# A nanobody against a bacterial nucleotidyltransferase domain

The surface this nanobody covers spans helices, strands and loops of a bacterial nucleotidyltransferase domain-containing protein, mixing aromatic and aliphatic side chains with charges of both signs. Every structure and binding effect described here is computed, not measured.

Target sequence: MEREEVIREACGVIRRHLPATEFKVFLFGSWAKHTAEPASDIDLAVLGPKALDDMLLLRLQEEIAAIPTLRRIDVVDLHRTDERFRQEVLSHGQPL

Starting nanobody: EVQLVESGGGLVQAGGSLRLSCVASGITDSLRGAAWYRQPPGNERDWVATIYKDYIDYADSVKGRFTVSRDNAKNTLYLQMNSLEPEDTATYYCWDIKRAIWGQGTLVTVSS

Here is the predicted structure of the unmutated complex.
């Protein structure tokens, strides 16, 4: 499964739980200016009106872990990070 | 299930150094993203440092004096604290960004 296909699958999982009218999703983790290297892990961030419920976040992470790939996929709730990290993702992350 | 345990706190004179550790147990993957926070006596928790893969950042008050690092083989996060000041006195907590869990804290007291 190609990296872009895995990203699309993971975003689909997120959107089943988190409607686009209320939640933004970002691809981040590439702090170099760019690269689409196929072996890279996938880091996704979500930002909604408030922090996600703990059980919802756990369920989301479990469903993403079921995607058939050897790539590590992490989902981070930006409400659960410090402000500087959040602003870095909002400024340089790729909206999905 | 998943637990974070901080250690390495203690009493140190101003100008001294300490190295804090945060060991993650019960996880099947490495500790990828974590942060250090501290709670001075009678105050709220303040952010100290964040590490996420290659991303590292520090609060202005500790930049240049504190260094965060990670040993993936041991699932351990470190905070090297140099040039300690009395204002650094606090309980230091480890925070797992992905799992949104806190450690129990380790007390650092810096005497003048």
């Amino acid at each position: 499964m190609e990296r872009e296909e895995v990203i699309r699958e993971a975003c689909g999982v997120i959107r089943r739980h988190l409607p686009a009218t209320e939640f933004k999703v970002f691809l981040f983790g590439s702090w170099a200016k760019h690269t689409a290297e196929p072996a890279s892990d996938i880091d996704l961030a979500v930002l909604g009106p408030k922090a996600l419920d703990d059980m919802l976040l756990l369920r989301l992470q479990e469903e993403i872990a079921a995607i058939p790939t050897l790539r590590r996929i992490d989902v981070v709730d930006l409400h659960r990070t410090d402000e500087r990290f959040r602003q870095e993702v909002l400024s340089h992350g790729q909206p999905l | 299930e998943v637990q974070l345990v901080e250690s390495g706190g203690g009493l140190v004179q101003a100008g001294g150094s300490l190295r804090l550790s945060c060991v993650a147990s019960g996880i099947t993957d490495s500790l990828r993203g974590a942060a250090w926070y501290r709670q001075p006596p009678g105050n709220e928790r303040d952010w100290v440092a964040t590490i996420y893969k290659d991303y590292i950042d520090y609060a202005d008050s500790v930049k240049g004096r504190f260094t965060v690092s990670r040993d993936n083989a041991k699932n351990t996060l470190y905070l090297q604290m140099n040039s300690l000041e009395p204002e650094d006195t606090a309980t230091y907590y480890c925070w797992d960004i992905k799992r949104a869990i806190w450690g129990q804290g380790t007390l650092v007291t810096v005497s003048s």

Numbering runs sequentially along each chain, without an antibody scheme. Replacements are always in the nanobody, and each mutant is built on and compared with the current lead, initially the starting design.

## 1. p.Tyr55Val

Can valine stand in for this CDR2 tyrosine? Computed binding goes down sharply. The tyrosine lies against target Trp31, Phe85 and Glu88, a span valine probably cannot cover, though the mutant cannot be placed reliably enough to check.

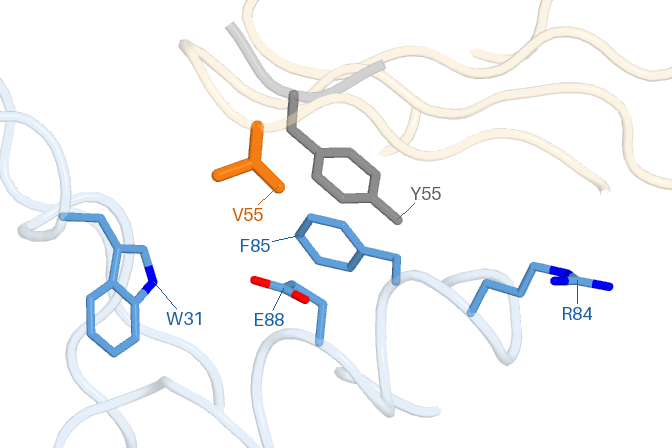
p.Tyr55Val near target Trp31, Phe85 and Glu88, with the old side chain gray, the new one orange and target residues blue. The close-ups each come from a single predicted structure, whose polar contacts are dashed; some don't hold up in repeat predictions, and the text doesn't count them.

## 2. p.Gly33Leu and p.Ala100Leu

What do leucines in CDR1 and CDR3 do together? Computed binding goes up, and this mutant becomes the current lead. Where glycine made no lasting contact, Leu33 meets target Val76 and Phe85. Leu100 keeps alanine's contact with target Arg80 and adds target Asp54 and Leu57. Both plausibly bury more nonpolar surface, but their shares cannot be separated here.

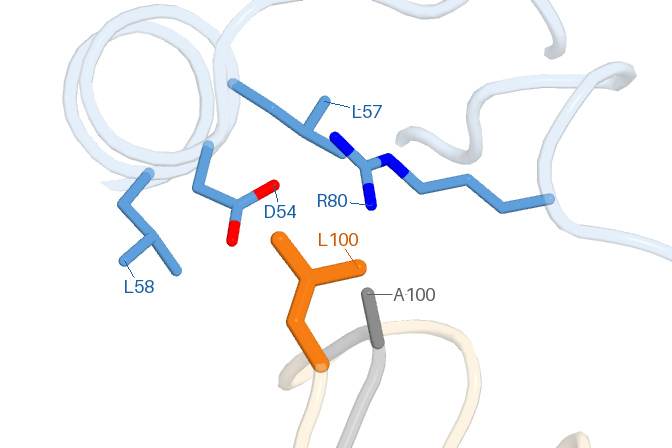
p.Ala100Leu near target Asp54, Leu57, Leu58 and Arg80.

## 3. p.Asp54Ser

Does removing this CDR2 charge matter? Computed binding holds steady, and the lead stays. The aspartate only grazes the target, while serine hydrogen-bonds to the backbone of target Ala32 and Lys33. Such bonds may merely replace bonds to water.

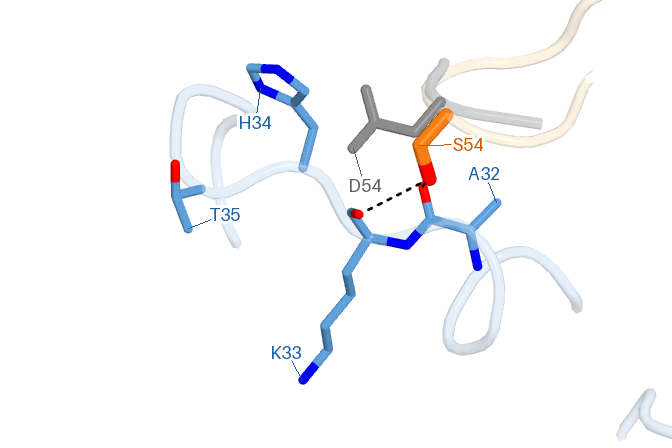
p.Asp54Ser near target Ala32, Lys33, His34 and Thr35.

## 4. p.Tyr52Phe and p.Tyr55Ile

What if both these CDR2 tyrosines become nonpolar? Computed binding goes down a long way. Phe52 still touches target Phe28, Asp43 and Phe85, but lacks the hydroxyl that bonded to Asp43. Ile55 loses tyrosine's hold on target Phe85 and Glu88. Given the valine result, position 55 could explain much of the drop.

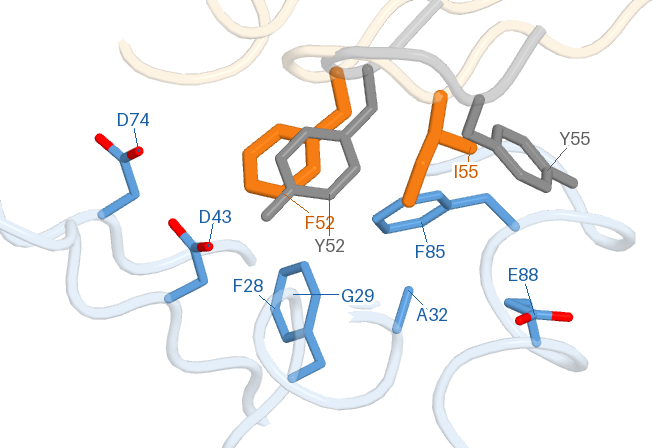
p.Tyr52Phe and p.Tyr55Ile near target Phe28, Asp43, Phe85 and Glu88.

## 5. p.Tyr52His

How does a smaller, polar ring fare at 52? Up goes computed binding, and His52 joins the lead. It gives up tyrosine's hydrogen bond to target Asp43 and its contact with Phe85, but stays against Phe28 and Asp43 and hydrogen-bonds to target Trp31 through both backbone and side chain. That new anchoring may outweigh the losses.

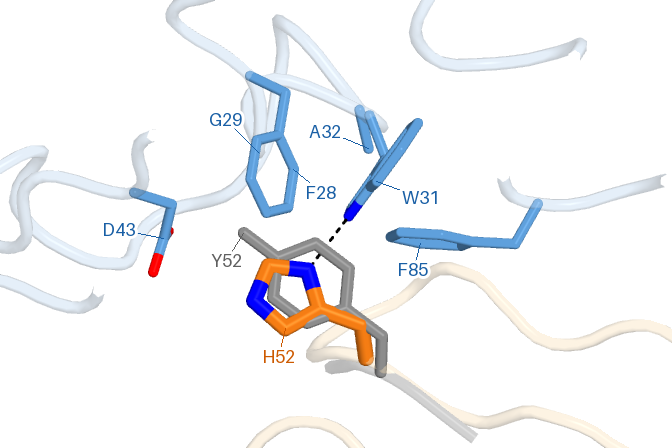
p.Tyr52His near target Phe28, Trp31, Asp43 and Phe85.

## 6. p.Leu100Trp

Is there room for tryptophan in this part of CDR3? Computed binding goes down steeply, with no dependable model of the complex. Leucine rests among target Asp54, Leu57 and Arg80, where a rigid double ring may be too bulky.

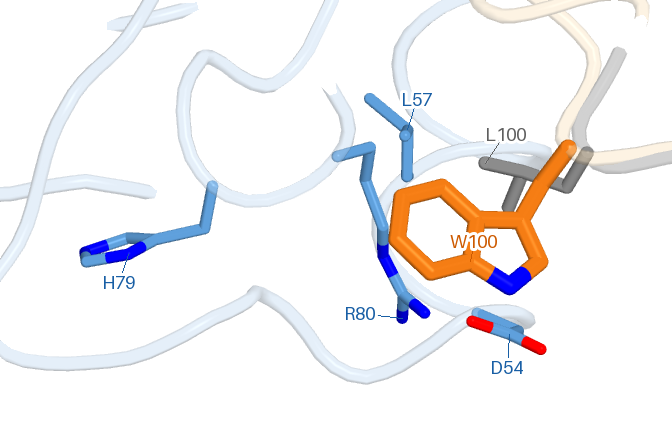
p.Leu100Trp, overlaid on the earlier design's pose, near target Asp54, Leu57 and Arg80.

## 7. p.Leu33Ser and p.Asp57Phe

What follows from serine in CDR1 and phenylalanine in CDR2? Computed binding goes far down. Ser33 loses leucine's contacts with target Val76 and Phe85. Phe57 trades a salt bridge to target Arg84 for contact with Arg84, Phe85 and Glu88, and the nanobody shifts on the target. Either replacement could be responsible.

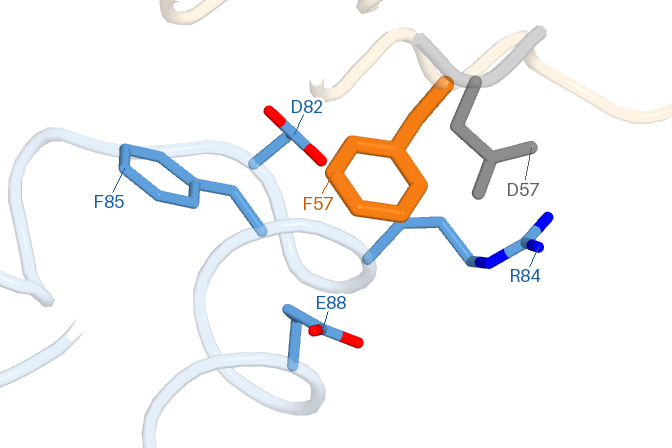
p.Asp57Phe near target Asp82, Arg84, Phe85 and Glu88.

## 8. p.Tyr55Phe and p.Leu100Glu

What about dropping a hydroxyl at 55 while adding a charge at 100? The result is a large fall in computed binding, and the mutant's placement is uncertain. Glutamate could be repelled by target Asp54 or sit poorly beside Leu57. The pair therefore cannot show whether Tyr55 needs its hydroxyl.

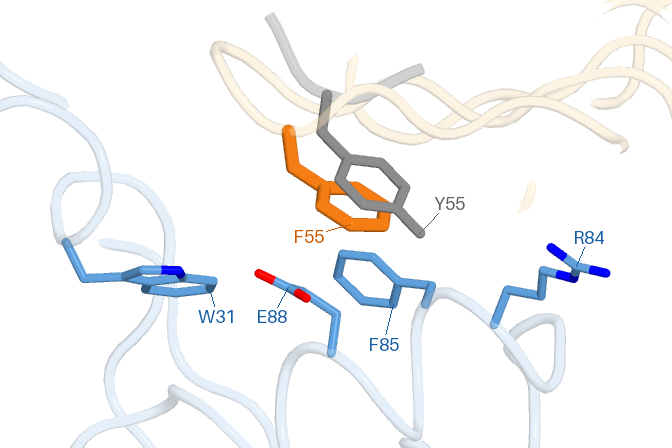
p.Tyr55Phe near target Trp31, Phe85 and Glu88.

## 9. p.Tyr55Leu

Can leucine take over from tyrosine? Computed binding goes down heavily, and no trustworthy pose emerges. Nonpolar character alone seems insufficient beside target Trp31, Phe85 and Glu88.

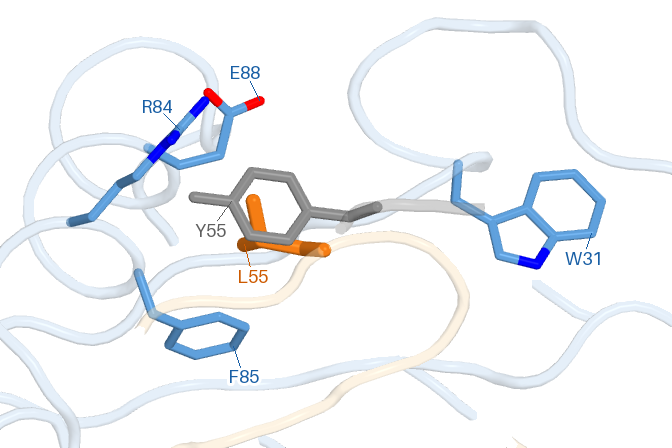
p.Tyr55Leu near target Trp31, Phe85 and Glu88.

## 10. p.Asp29Ser

Does this CDR1 position need its acid? With serine, computed binding goes down. Both side chains only brush target Arg72 in these models, so contacts do not explain the loss. Charge attraction may, since Asp29 forms a salt bridge with Arg72 in the starting design.

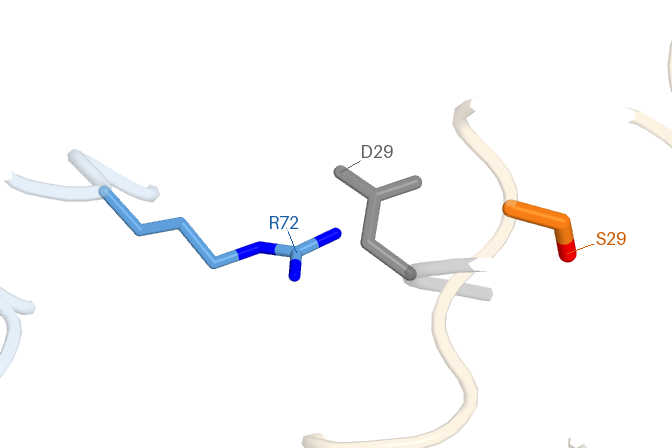
p.Asp29Ser near target Arg72.

## 11. p.Lys98Ile

What happens when this CDR3 lysine becomes isoleucine? Computed binding goes up, making this mutant the current lead. Ile98 keeps the backbone hydrogen bond to target Gln61 and still lies against target Asp74, though lysine's salt bridge to Asp74 is gone, as is one between nanobody Arg32 and target Asp41. The contacts offer no clear reason for the gain. Removing a positive charge near target Arg72 may help.

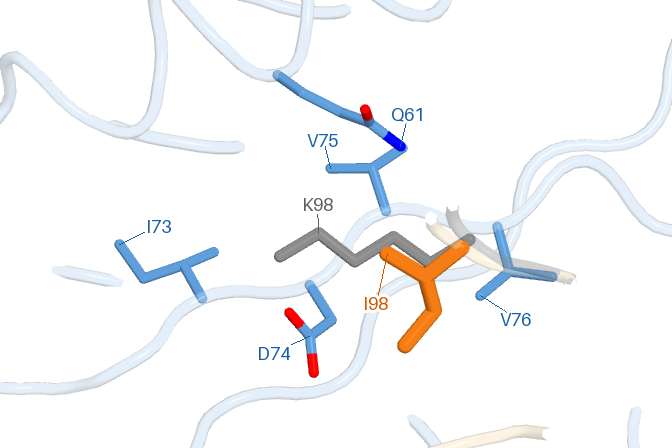
p.Lys98Ile near target Gln61, Asp74 and Val76.

## 12. p.Leu33Ser

What does serine at 33 do by itself? It sends computed binding far down. The contacts with target Val76 and Phe85 vanish, and nanobody Thr50 also loses touch with Phe85. This isolates Leu33 as important, probably because it fills a hydrophobic gap.

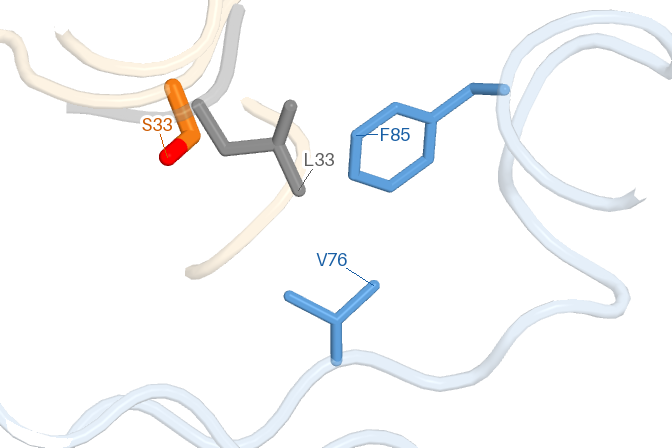
p.Leu33Ser near target Val76 and Phe85.

## 13. p.Arg32Tyr

Can an aromatic ring replace this CDR1 arginine? Computed binding goes down. Arginine forms a salt bridge with target Asp74 and lies along target Arg72 despite their like charges, whereas tyrosine touches target Ala39 instead. With Lys98 already replaced, losing the remaining bridge to Asp74 may be costly.

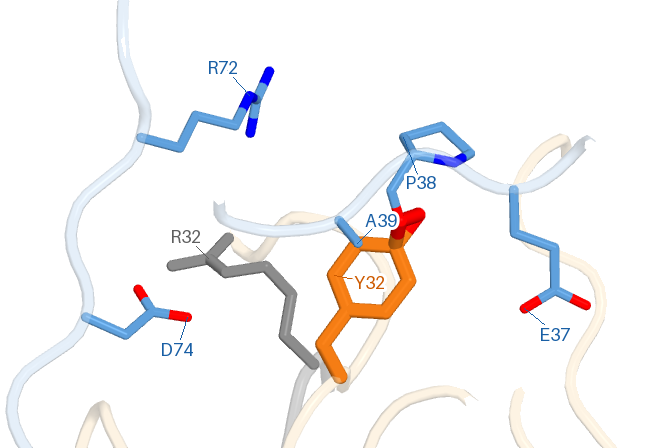
p.Arg32Tyr near target Ala39, Arg72 and Asp74.

## 14. p.Tyr58Asn

Does the ring at CDR2 position 58 contribute? Computed binding is essentially unchanged, and the lead keeps tyrosine. Both residues hydrogen-bond to target Arg84 through their backbone, which likely makes the side chain unimportant.

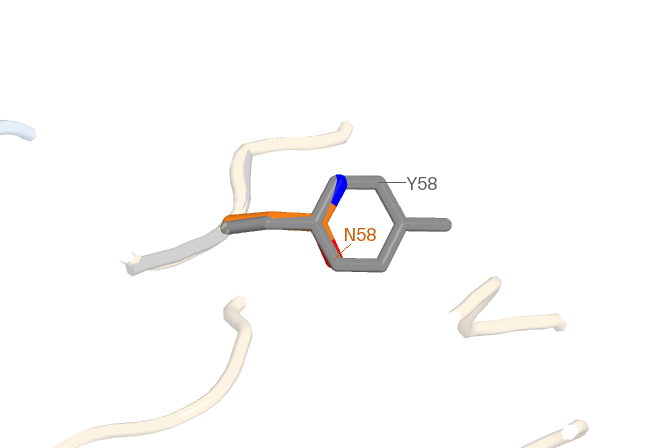
p.Tyr58Asn, with no target residue close enough to be drawn.

## 15. p.Asp54Pro

How does proline fare at 54? Computed binding goes down drastically, leaving no reliable pose. The aspartate merely skims target Trp31 and Ala32, and serine is tolerated, so the likely cause is proline's rigid backbone distorting CDR2 next to Tyr55.

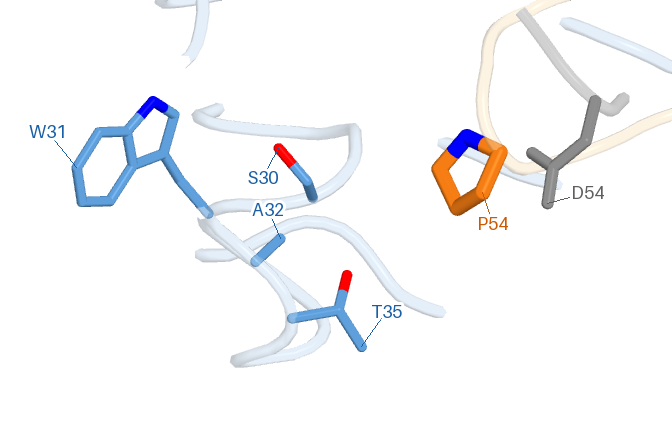
p.Asp54Pro near target Ser30, Trp31, Ala32 and Thr35.

## 16. p.Asp29Lys and p.Thr50Arg

What comes of basic residues in CDR1 and CDR2? Together they bring computed binding down. Lys29 loses the salt bridge that aspartate makes with target Arg72 in the current lead. Arg50 turns threonine's hydrogen bond to target Asp82 into a salt bridge, but nanobody Trp47 loses its own bond to Asp82, and Tyr55 parts from target Phe85. Neither replacement can be blamed alone.

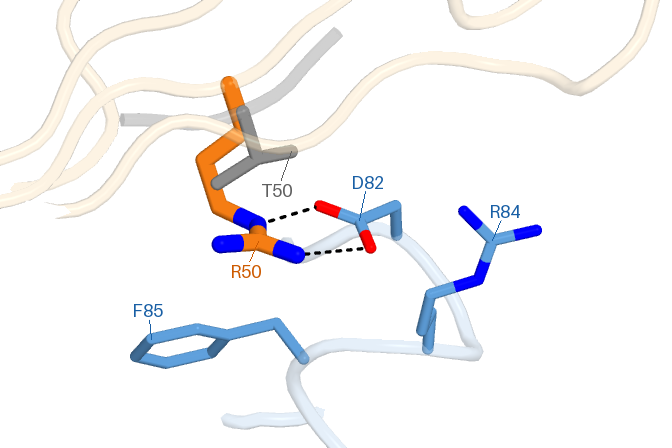
p.Thr50Arg near target Asp82, Arg84 and Phe85.

## 17. p.Asp57Glu

Does the length of this CDR2 acid matter? Computed binding stays level, so the lead retains aspartate. Glutamate preserves the salt bridge to target Arg84 and also leans against it, suggesting that either length serves.

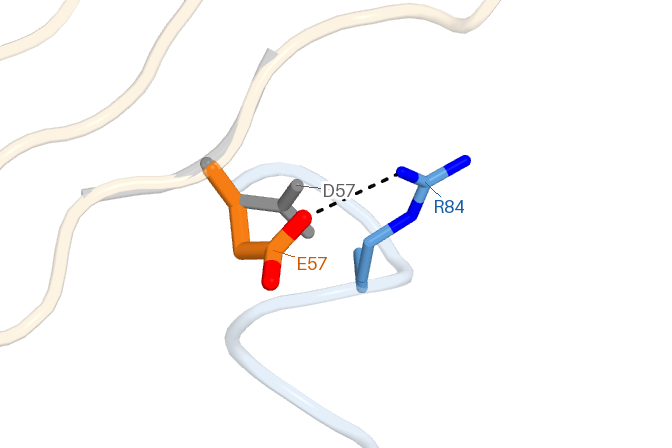
p.Asp57Glu near target Arg84.

## 18. p.Tyr55Ser

Can a small hydroxyl-bearing residue serve at 55? Computed binding goes down, and the lead stands. Serine loses tyrosine's contacts with target Trp31, Phe85 and Glu88, presumably for lack of reach. The contacts do not explain why the drop is smaller than with valine or leucine.

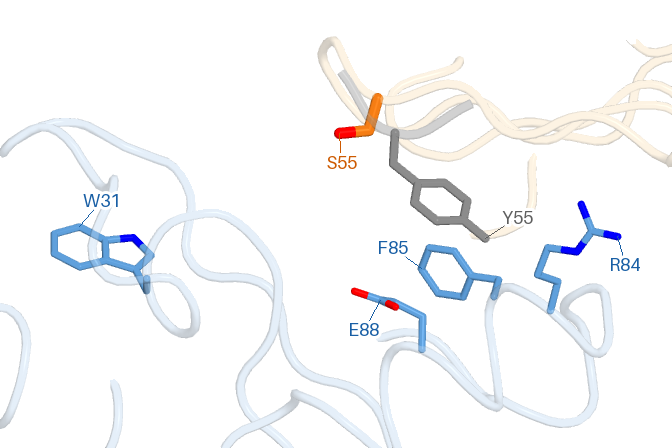
p.Tyr55Ser near target Trp31, Phe85 and Glu88.

## The resulting design

The best design is mutant 11, carrying p.Gly33Leu, p.Tyr52His, p.Lys98Ile and p.Ala100Leu. Its computed binding is far above that of the start, and its interface is predicted with confidence.

Final nanobody: EVQLVESGGGLVQAGGSLRLSCVASGITDSLRLAAWYRQPPGNERDWVATIHKDYIDYADSVKGRFTVSRDNAKNTLYLQMNSLEPEDTATYYCWDIIRLIWGQGTLVTVSS

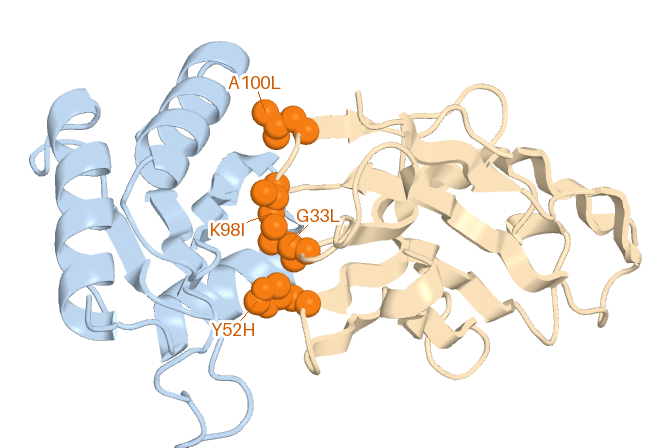
The final complex, with the target pale blue, the nanobody pale orange and side chains that differ from the start as orange spheres.

## What this target wants

The predictions favor close packing around target Phe85, with nanobody Leu33 also meeting Val76 and nanobody Tyr55 also meeting Trp31 and Glu88. They prefer histidine at 52, hydrogen-bonded to target Trp31, and isoleucine over lysine at 98. Leucine at 100 appears to suit target Leu57 and Arg80, although its benefit over alanine is never isolated.

Around these, the predictions favor complementary charges: nanobody Asp29 facing target Arg72, nanobody Arg32 facing target Asp74, and either acid at 57 facing target Arg84. Nanobody Trp47 and Thr50 hydrogen-bond to target Asp82, though neither is tested alone. Position 54 tolerates serine, and 58 asparagine.

The predictions disfavor small or aliphatic residues at 55, serine at 29 or 33, tyrosine at 32, proline at 54 and tryptophan at 100.